# Designing a minibinder against a VOC domain-containing protein

Target sequence: MLLDHVAIATPDLDQGAAPYVALGLRPEGPDEDVGTQGVRVRAFVVGDTLIELLMPTRPDSPIAGFLEKKGPGLHHTAYRVEHLDAEIERLRGEGARFLSETPGPGRAGTRVVFLHPKWGQGTLIELVEHPTGHPAGDHGAHGQDSTAQNGAAR

Starting binder: GEAERIFNKFAGITEDQVPLFAQHLARFYAKDPGNKEKVINIIERGIERVKGIDPRVEFKLRALLELAKDAESPEDFKDLLSFMYI

Backbone model:
Amino acid sequence: MLLDHVAIATPDLDQGAAPYVALGLRPEGPDEDVGTQGVRVRAFVVGDTLIELLMPTRPDSPIAGFLEKKGPGLHHTAYRVEHLDAEIERLRGEGARFLSETPGPGRAGTRVVFLHPKWGQGTLIELVEHPTGHPAGDHGAHGQDSTAQNGAAR
Amino acid sequence: GEAERIFNKFAGITEDQVPLFAQHLARFYAKDPGNKEKVINIIERGIERVKGIDPRVEFKLRALLELAKDAESPEDFKDLLSFMYI
């Protein structure tokens, strides 16, 4: 099990990013708009983990709701698992509560489930399974076909 | 009826916007303590709108539905909805 990403809610990407830039981190790429969620994302790569800053672009964004209720800060953590269905079954045996009975589609061909925040002790926890194959032999995690950050075209 | 009126609120909304729209309506109605069943109905209509068409949107709406069903009070419901980014 690996930490796949950490999502952080911020009212302003530049202000929210400043601590991470000061730590010496650099954005992975340009900011990305996720219109289905009314958010703009800035991501920093830390090893195989992403830090994702989420800024609302509309007042009806769920991130705007989070900021109103809880303020800026940690939104959720996501953990990469090799065998999502087996992990779900194991955790159900331990009394875990899921927001869905079966995995759903995530970003970049992933399969995901969320654990209920009440079970997560006030934190939203995501489990994510990455596809085992991909066009270039596996996953964006290999620095995928991204070029500059890995120093090689793939 | 009421089901038709709620369904008509989704008119002109594309399938990929349904989660955001449903969540916005749910948050609006959650301001009134008596509206839990109405909020659940809104989300269920959103699911019917996208069922068999968009599995990503359907998954998000089903997660939202579980949060709404588990809410024990209007304040708890608002708190649980603040987590919906999926």

All structures and outcomes here come from computation, not from binding experiments.

## Design 1: F59L, E66D

Both replacements fall in the binder's helix 4. F59 lies against target S100, P103–P105, V112 and F114, while E66 touches target L99. The pair is predicted to impair binding severely, and no reliable pose emerges. Leucine may cover this largely nonpolar patch less well than a flat ring, though E66D could also contribute.

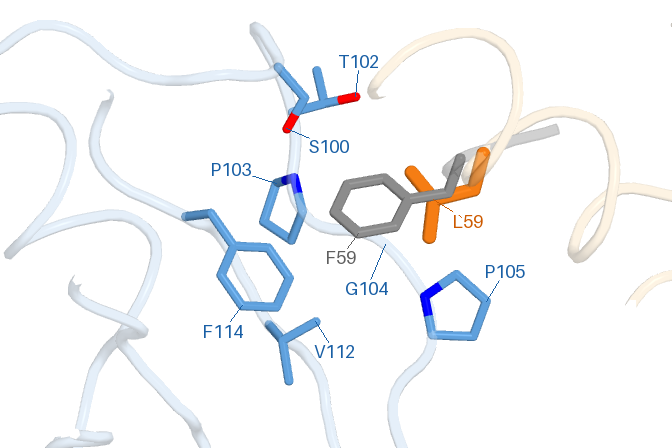
F59L overlaid on the earlier pose near target P105, V112 and F114, with the old side chain gray, the new one orange and target residues blue. Throughout, dashed lines are the polar contacts of just the one model drawn; the discussion ignores those that don't recur across predictions.

## Design 2: L67A, S82N

L67 in helix 4 contacts target L99, H116 and P117, and S82 in helix 5 meets target F66. Predicted binding is essentially unchanged, so the starting binder remains the running best. A67 has no lasting contact, N82 touches target G65, and binder D79 gains a salt bridge to target K69. Gains and losses may cancel.

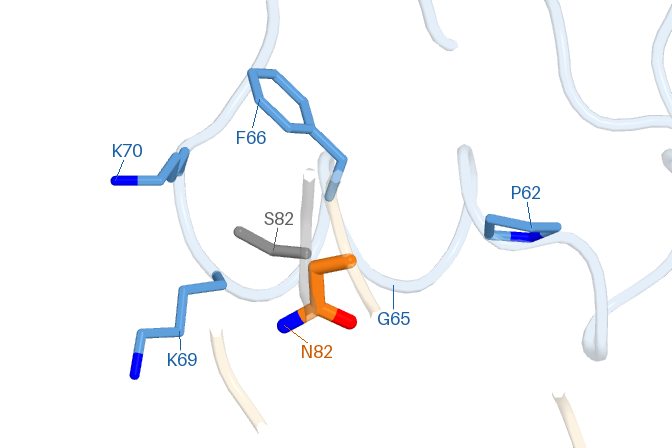
S82N beside target G65, F66 and K69.

## Design 3: F59A, I86W

F59 gives up its ring over target V112 and F114, while the terminal I86, also against F114, grows larger. This combination is computed to be unfavorable and yields no dependable pose. Alanine probably leaves the patch uncovered, although crowding by tryptophan is also possible.

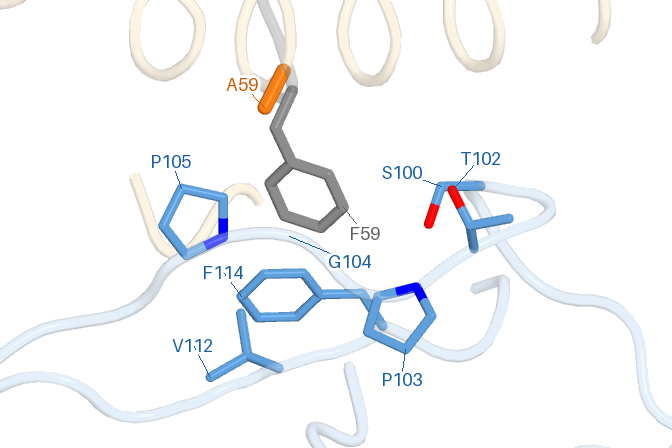
F59A overlaid on the earlier pose near target P105, V112 and F114.

## Design 4: P55A, E66K, I86V

In helix 4, P55 grazes target P105 and E66 rests on target L99; at the chain's end, I86 contacts target F114. Together the replacements are predicted to improve binding greatly, and this becomes the running best.

A55 and K66 keep their predecessors' contacts, while the V86 backbone hydrogen-bonds to target Q37. Binder R56 adds target G106, and binder K60 reaches F114. Removing proline may steady the helix, and valine may let the terminus settle, but neither effect is isolated.

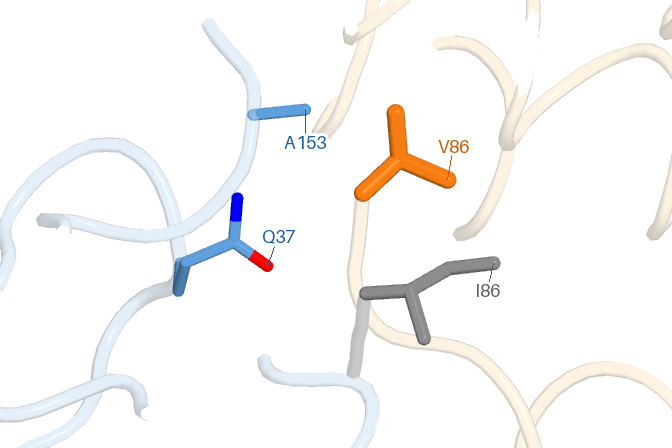
I86V near target Q37 and A153, with the old binder overlaid on the new pose.

## Design 5: L67M

L67 spans target L99, H116 and P117. Methionine here is predicted to impair binding. It retains only L99, and the binder's K60 contact and V86 hydrogen bond disappear. Alanine was tolerated alongside S82N, so lost packing at 67 is an incomplete explanation; the longer chain may disturb the surrounding fit.

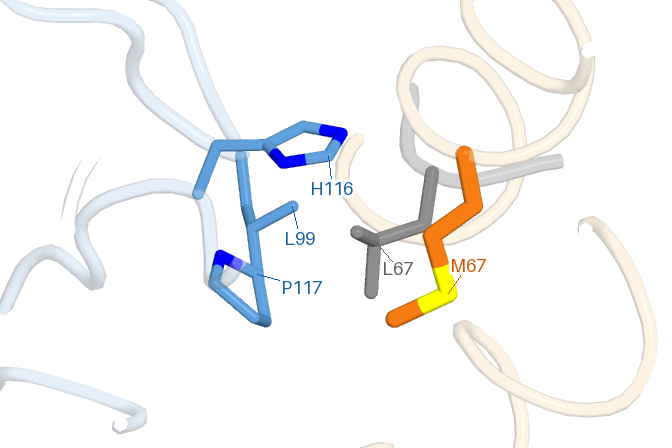
L67M beside target L99, H116 and P117.

## Design 6: F59D, S82H

F59 covers the patch around target V112 and F114, whereas S82 only brushes target F66, K70 and H75. The design is computed to be strongly unfavorable, with no trustworthy pose. Burying a carboxylate against nonpolar groups is a likely cost, though histidine may share responsibility.

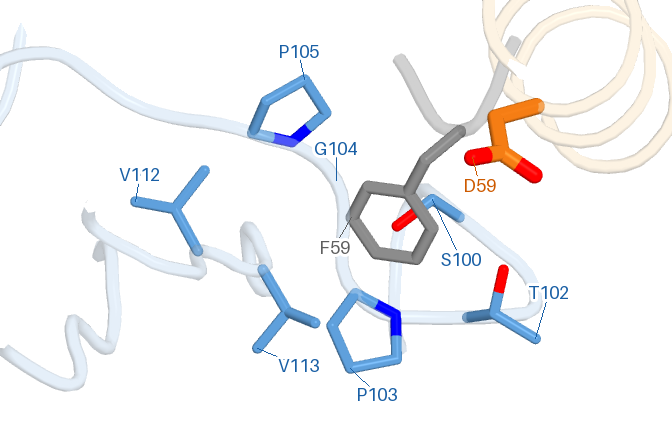
F59D near target P103, P105 and V112.

## Design 7: R27Y

R27 in helix 2 makes glancing contact with target D60, S61 and G65. The replacement is computed to be about neutral and is not kept. Y27 has no persistent partner, and the binder shifts. Its D16 gains target T36, and its E72 and L80 gain target K118, perhaps offsetting contacts lost by its L20, H24 and R56.

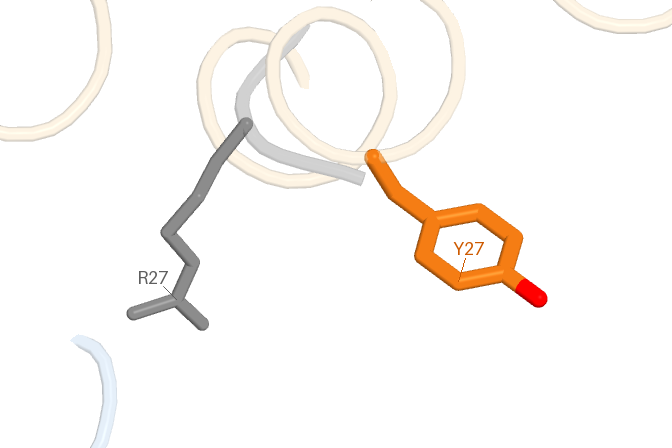
R27Y with the old binder overlaid on the new pose and no target residue close enough to show.

## Design 8: R56I, Y85L

R56 in helix 4 lies along target P105–R107. Near the binder's end, Y85 touches target residues including Q37, L54, P62, I63 and H75. Predicted binding hardly changes, and the running best stands.

I56 keeps P105 and G106, L85 moves to target F114 and L124, and binder M84 picks up P62 and H75. The terminus apparently has an alternative nonpolar fit, which may compensate for losing tyrosine.

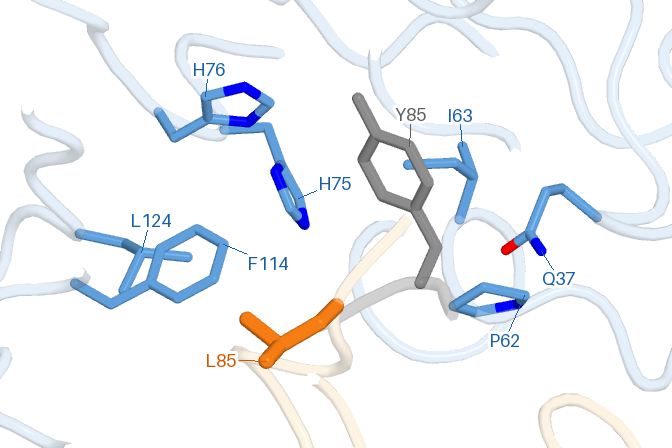
Y85L among target I63, H75, F114 and L124.

## Design 9: K60Y, L67K, D70Y

Along helix 4, K60 contacts target F114, L67 meets target L99, H116 and P117, and D70 lightly touches target R97 and H116. The trio is predicted to impair binding sharply, leaving no credible pose. Adding lysine and removing aspartate near target R97 and K118 may create repulsion, and the tyrosines may crowd the interface.

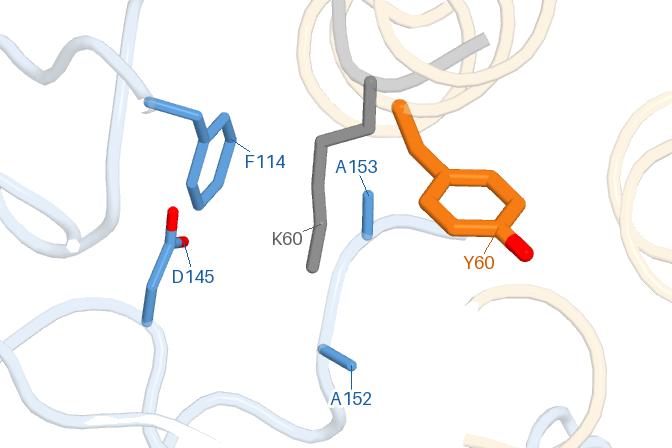
K60Y overlaid on the earlier pose near target F114 and A152.

## Design 10: V57I, S82M

V57 in helix 4 has no regular target partner, and S82 skims target F66, K70 and H75. With no appreciable change in predicted binding, neither replacement is carried forward. I57 still makes no steady contact, while M82 rests on target K69, apparently too peripheral a contact to help.

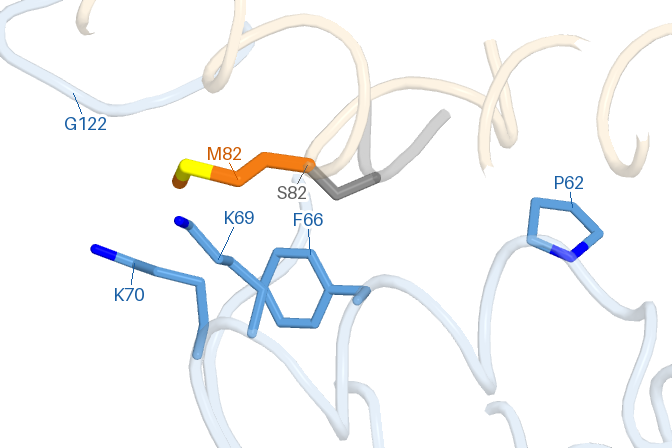
S82M near target F66, K69 and K70.

## Design 11: P19D, R56Y, D76E

P19 in helix 2 grazes target T36 and Q37, R56 contacts target P105–R107, and D76 in helix 5 forms a salt bridge with target K118. The set is computed to be unfavorable.

D19 hydrogen-bonds to Q37, E76 keeps the bridge, and Y56 touches P105 and the target's tail at A152–R154. The binder loses its K60 contact and V86 hydrogen bond. The tail's polar, glycine-rich sequence suggests flexibility, so contacts there may be poor compensation.

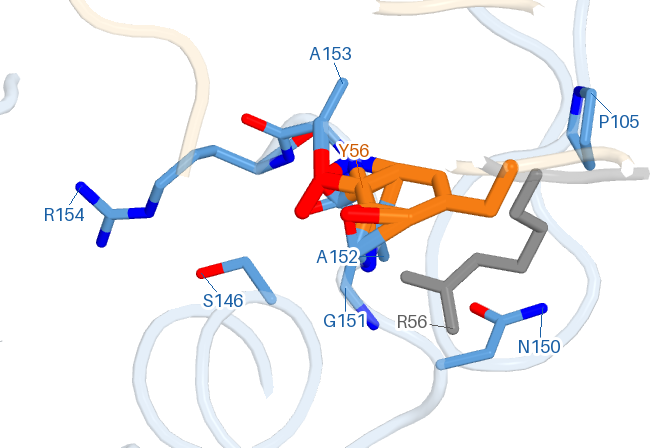
R56Y beside target P105, A152, A153 and R154.

## Design 12: R56Q, K60E, K66L

These helix 4 residues touch target P105–R107, F114 and L99, respectively. Replacing all three is predicted to impair binding substantially. The pose shifts: Q56 loses steady contact, E60 only brushes target Q37, and L66 lies along target L99–E101. Weaker packing at 56 and 60 may matter, as may the large change in charge.

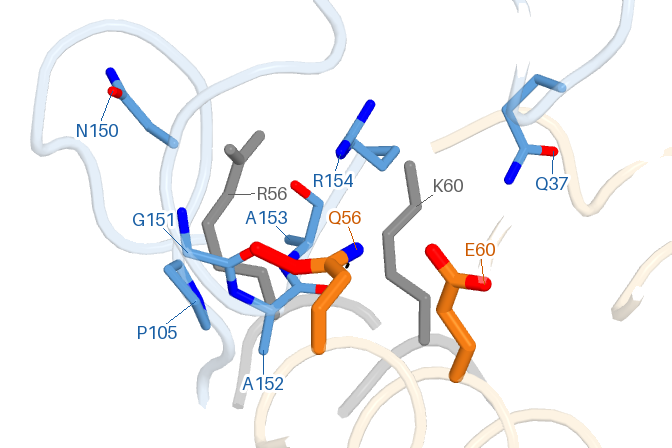
R56Q and K60E near target Q37, P105 and R154.

## Design 13: F59V, A63F, F83I

F59 sits on target V112 and F114, A63 in the same helix meets target L99, and F83 in helix 5 contacts target K70, P117 and G122. The result is computed to be highly unfavorable, and its pose is unresolved. Two broad rings give way to smaller branched side chains, and a new ring at 63 may clash rather than compensate.

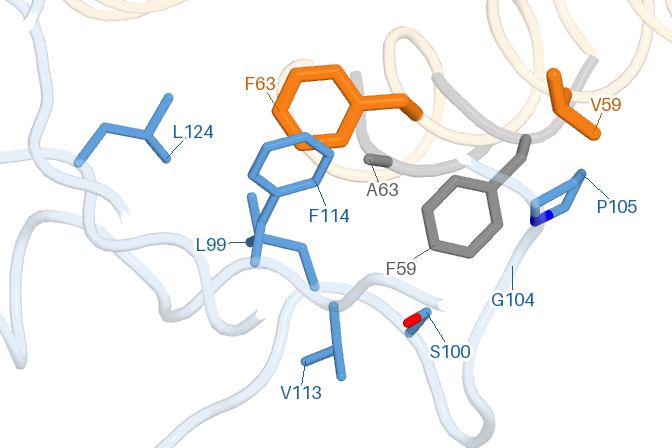
F59V and A63F overlaid on the earlier pose near target L99, P105 and F114.

## Design 14: R27E

R27 lies at the edge of the interface, just touching target D60, S61 and G65. Glutamate is predicted to improve binding and joins the running best.

E27 itself has no steady contact, but the binder shifts. Its E15 meets target T36, its D16 forms a backbone hydrogen bond with target R58, and its P19 rests on target D60. Design 12 gained these contacts too, so they are not sufficient. Since tyrosine at 27 was neutral, the negative charge may help indirectly.

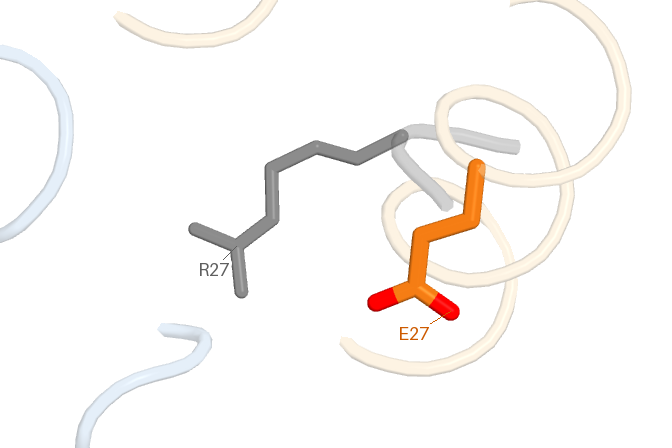
R27E with the old binder overlaid on the new pose and no target residue near enough to draw.

## Design 15: L80Y

L80 in helix 5 lies against target K118. Tyrosine is computed to be unfavorable here. It contacts target H116 and P117 instead, and the binder moves, losing the new contacts of its E15, D16 and P19 while its L20 and Q23 gain others. The bulkier ring probably pushes it into a poorer orientation.

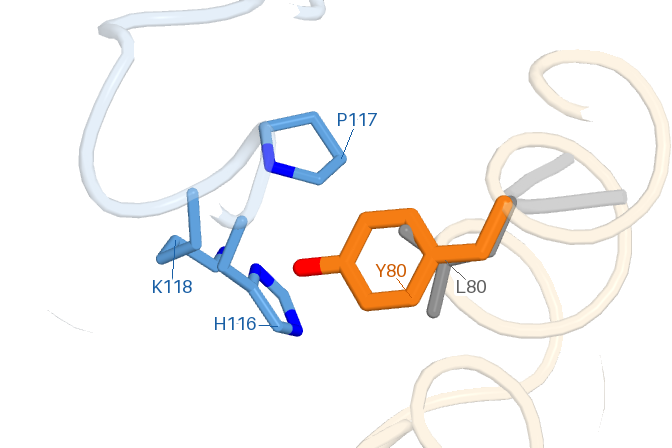
L80Y beside target H116, P117 and K118.

## Design 16: D16S, K66E

D16 in helix 2 touches target T36 and makes a backbone hydrogen bond with target R58, while K66 rests on target L99. The pair is computed to be favorable and is kept.

S16 preserves the hydrogen bond, the restored E66 still meets L99, and binder D70 gains a salt bridge to target K118. Glutamate may suit the surroundings of target R97 better than lysine, though serine's share is unknown. This also suggests that E66K was not essential to design 4.

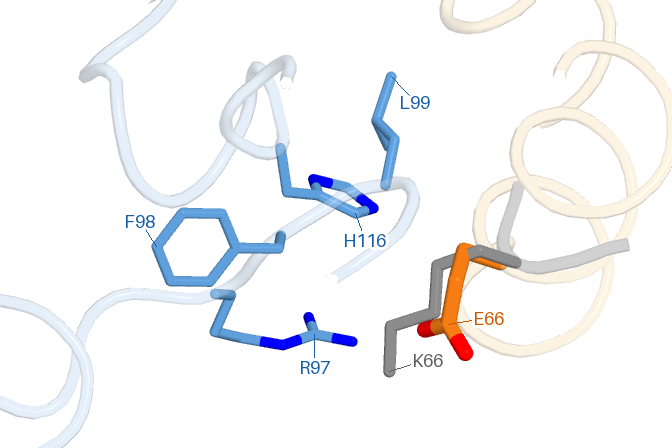
K66E near target R97, L99 and H116.

## What the predictions favor

Design 16 is the overall best. It carries D16S, R27E, P55A and I86V, has a confidently modelled interface, and is predicted to bind far better than the starting binder.

Final binder: GEAERIFNKFAGITESQVPLFAQHLAEFYAKDPGNKEKVINIIERGIERVKGIDARVEFKLRALLELAKDAESPEDFKDLLSFMYV

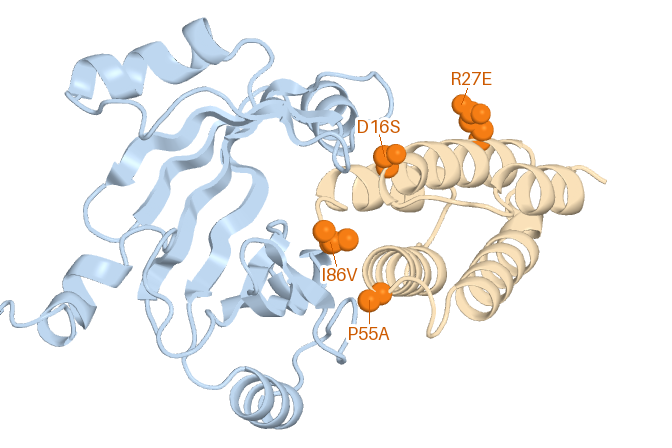
The final complex, with the target pale blue, the binder pale orange and side chains that differ from the start as orange spheres.

The predictions favor a nonpolar center built from helices 4 and 5. Binder F59 covers target P103, G104, V112 and F114, while binder F83 meets target F66, P117 and L124. Both are best kept aromatic: every design replacing either fares worse, although always with other replacements present. Leucine suits binder positions 67 and 80, beside target L99 and H116–K118. Binder Y85 covers target V39, L54 and I63, though leucine is tolerated there alongside R56I.

Around this center, the models favor acidic binder residues at 70, 72 and 76, facing target K118 and R97. Glutamate at 27 helps without lasting contact, and alanine at 55 and valine at 86 belong to the most favorable set of replacements. Position 82 tolerates asparagine or methionine in the combinations tried.

The predictions argue against methionine at 67, tyrosine at 80 and, less certainly, added positive charge near target K118 or reliance on the target's tail.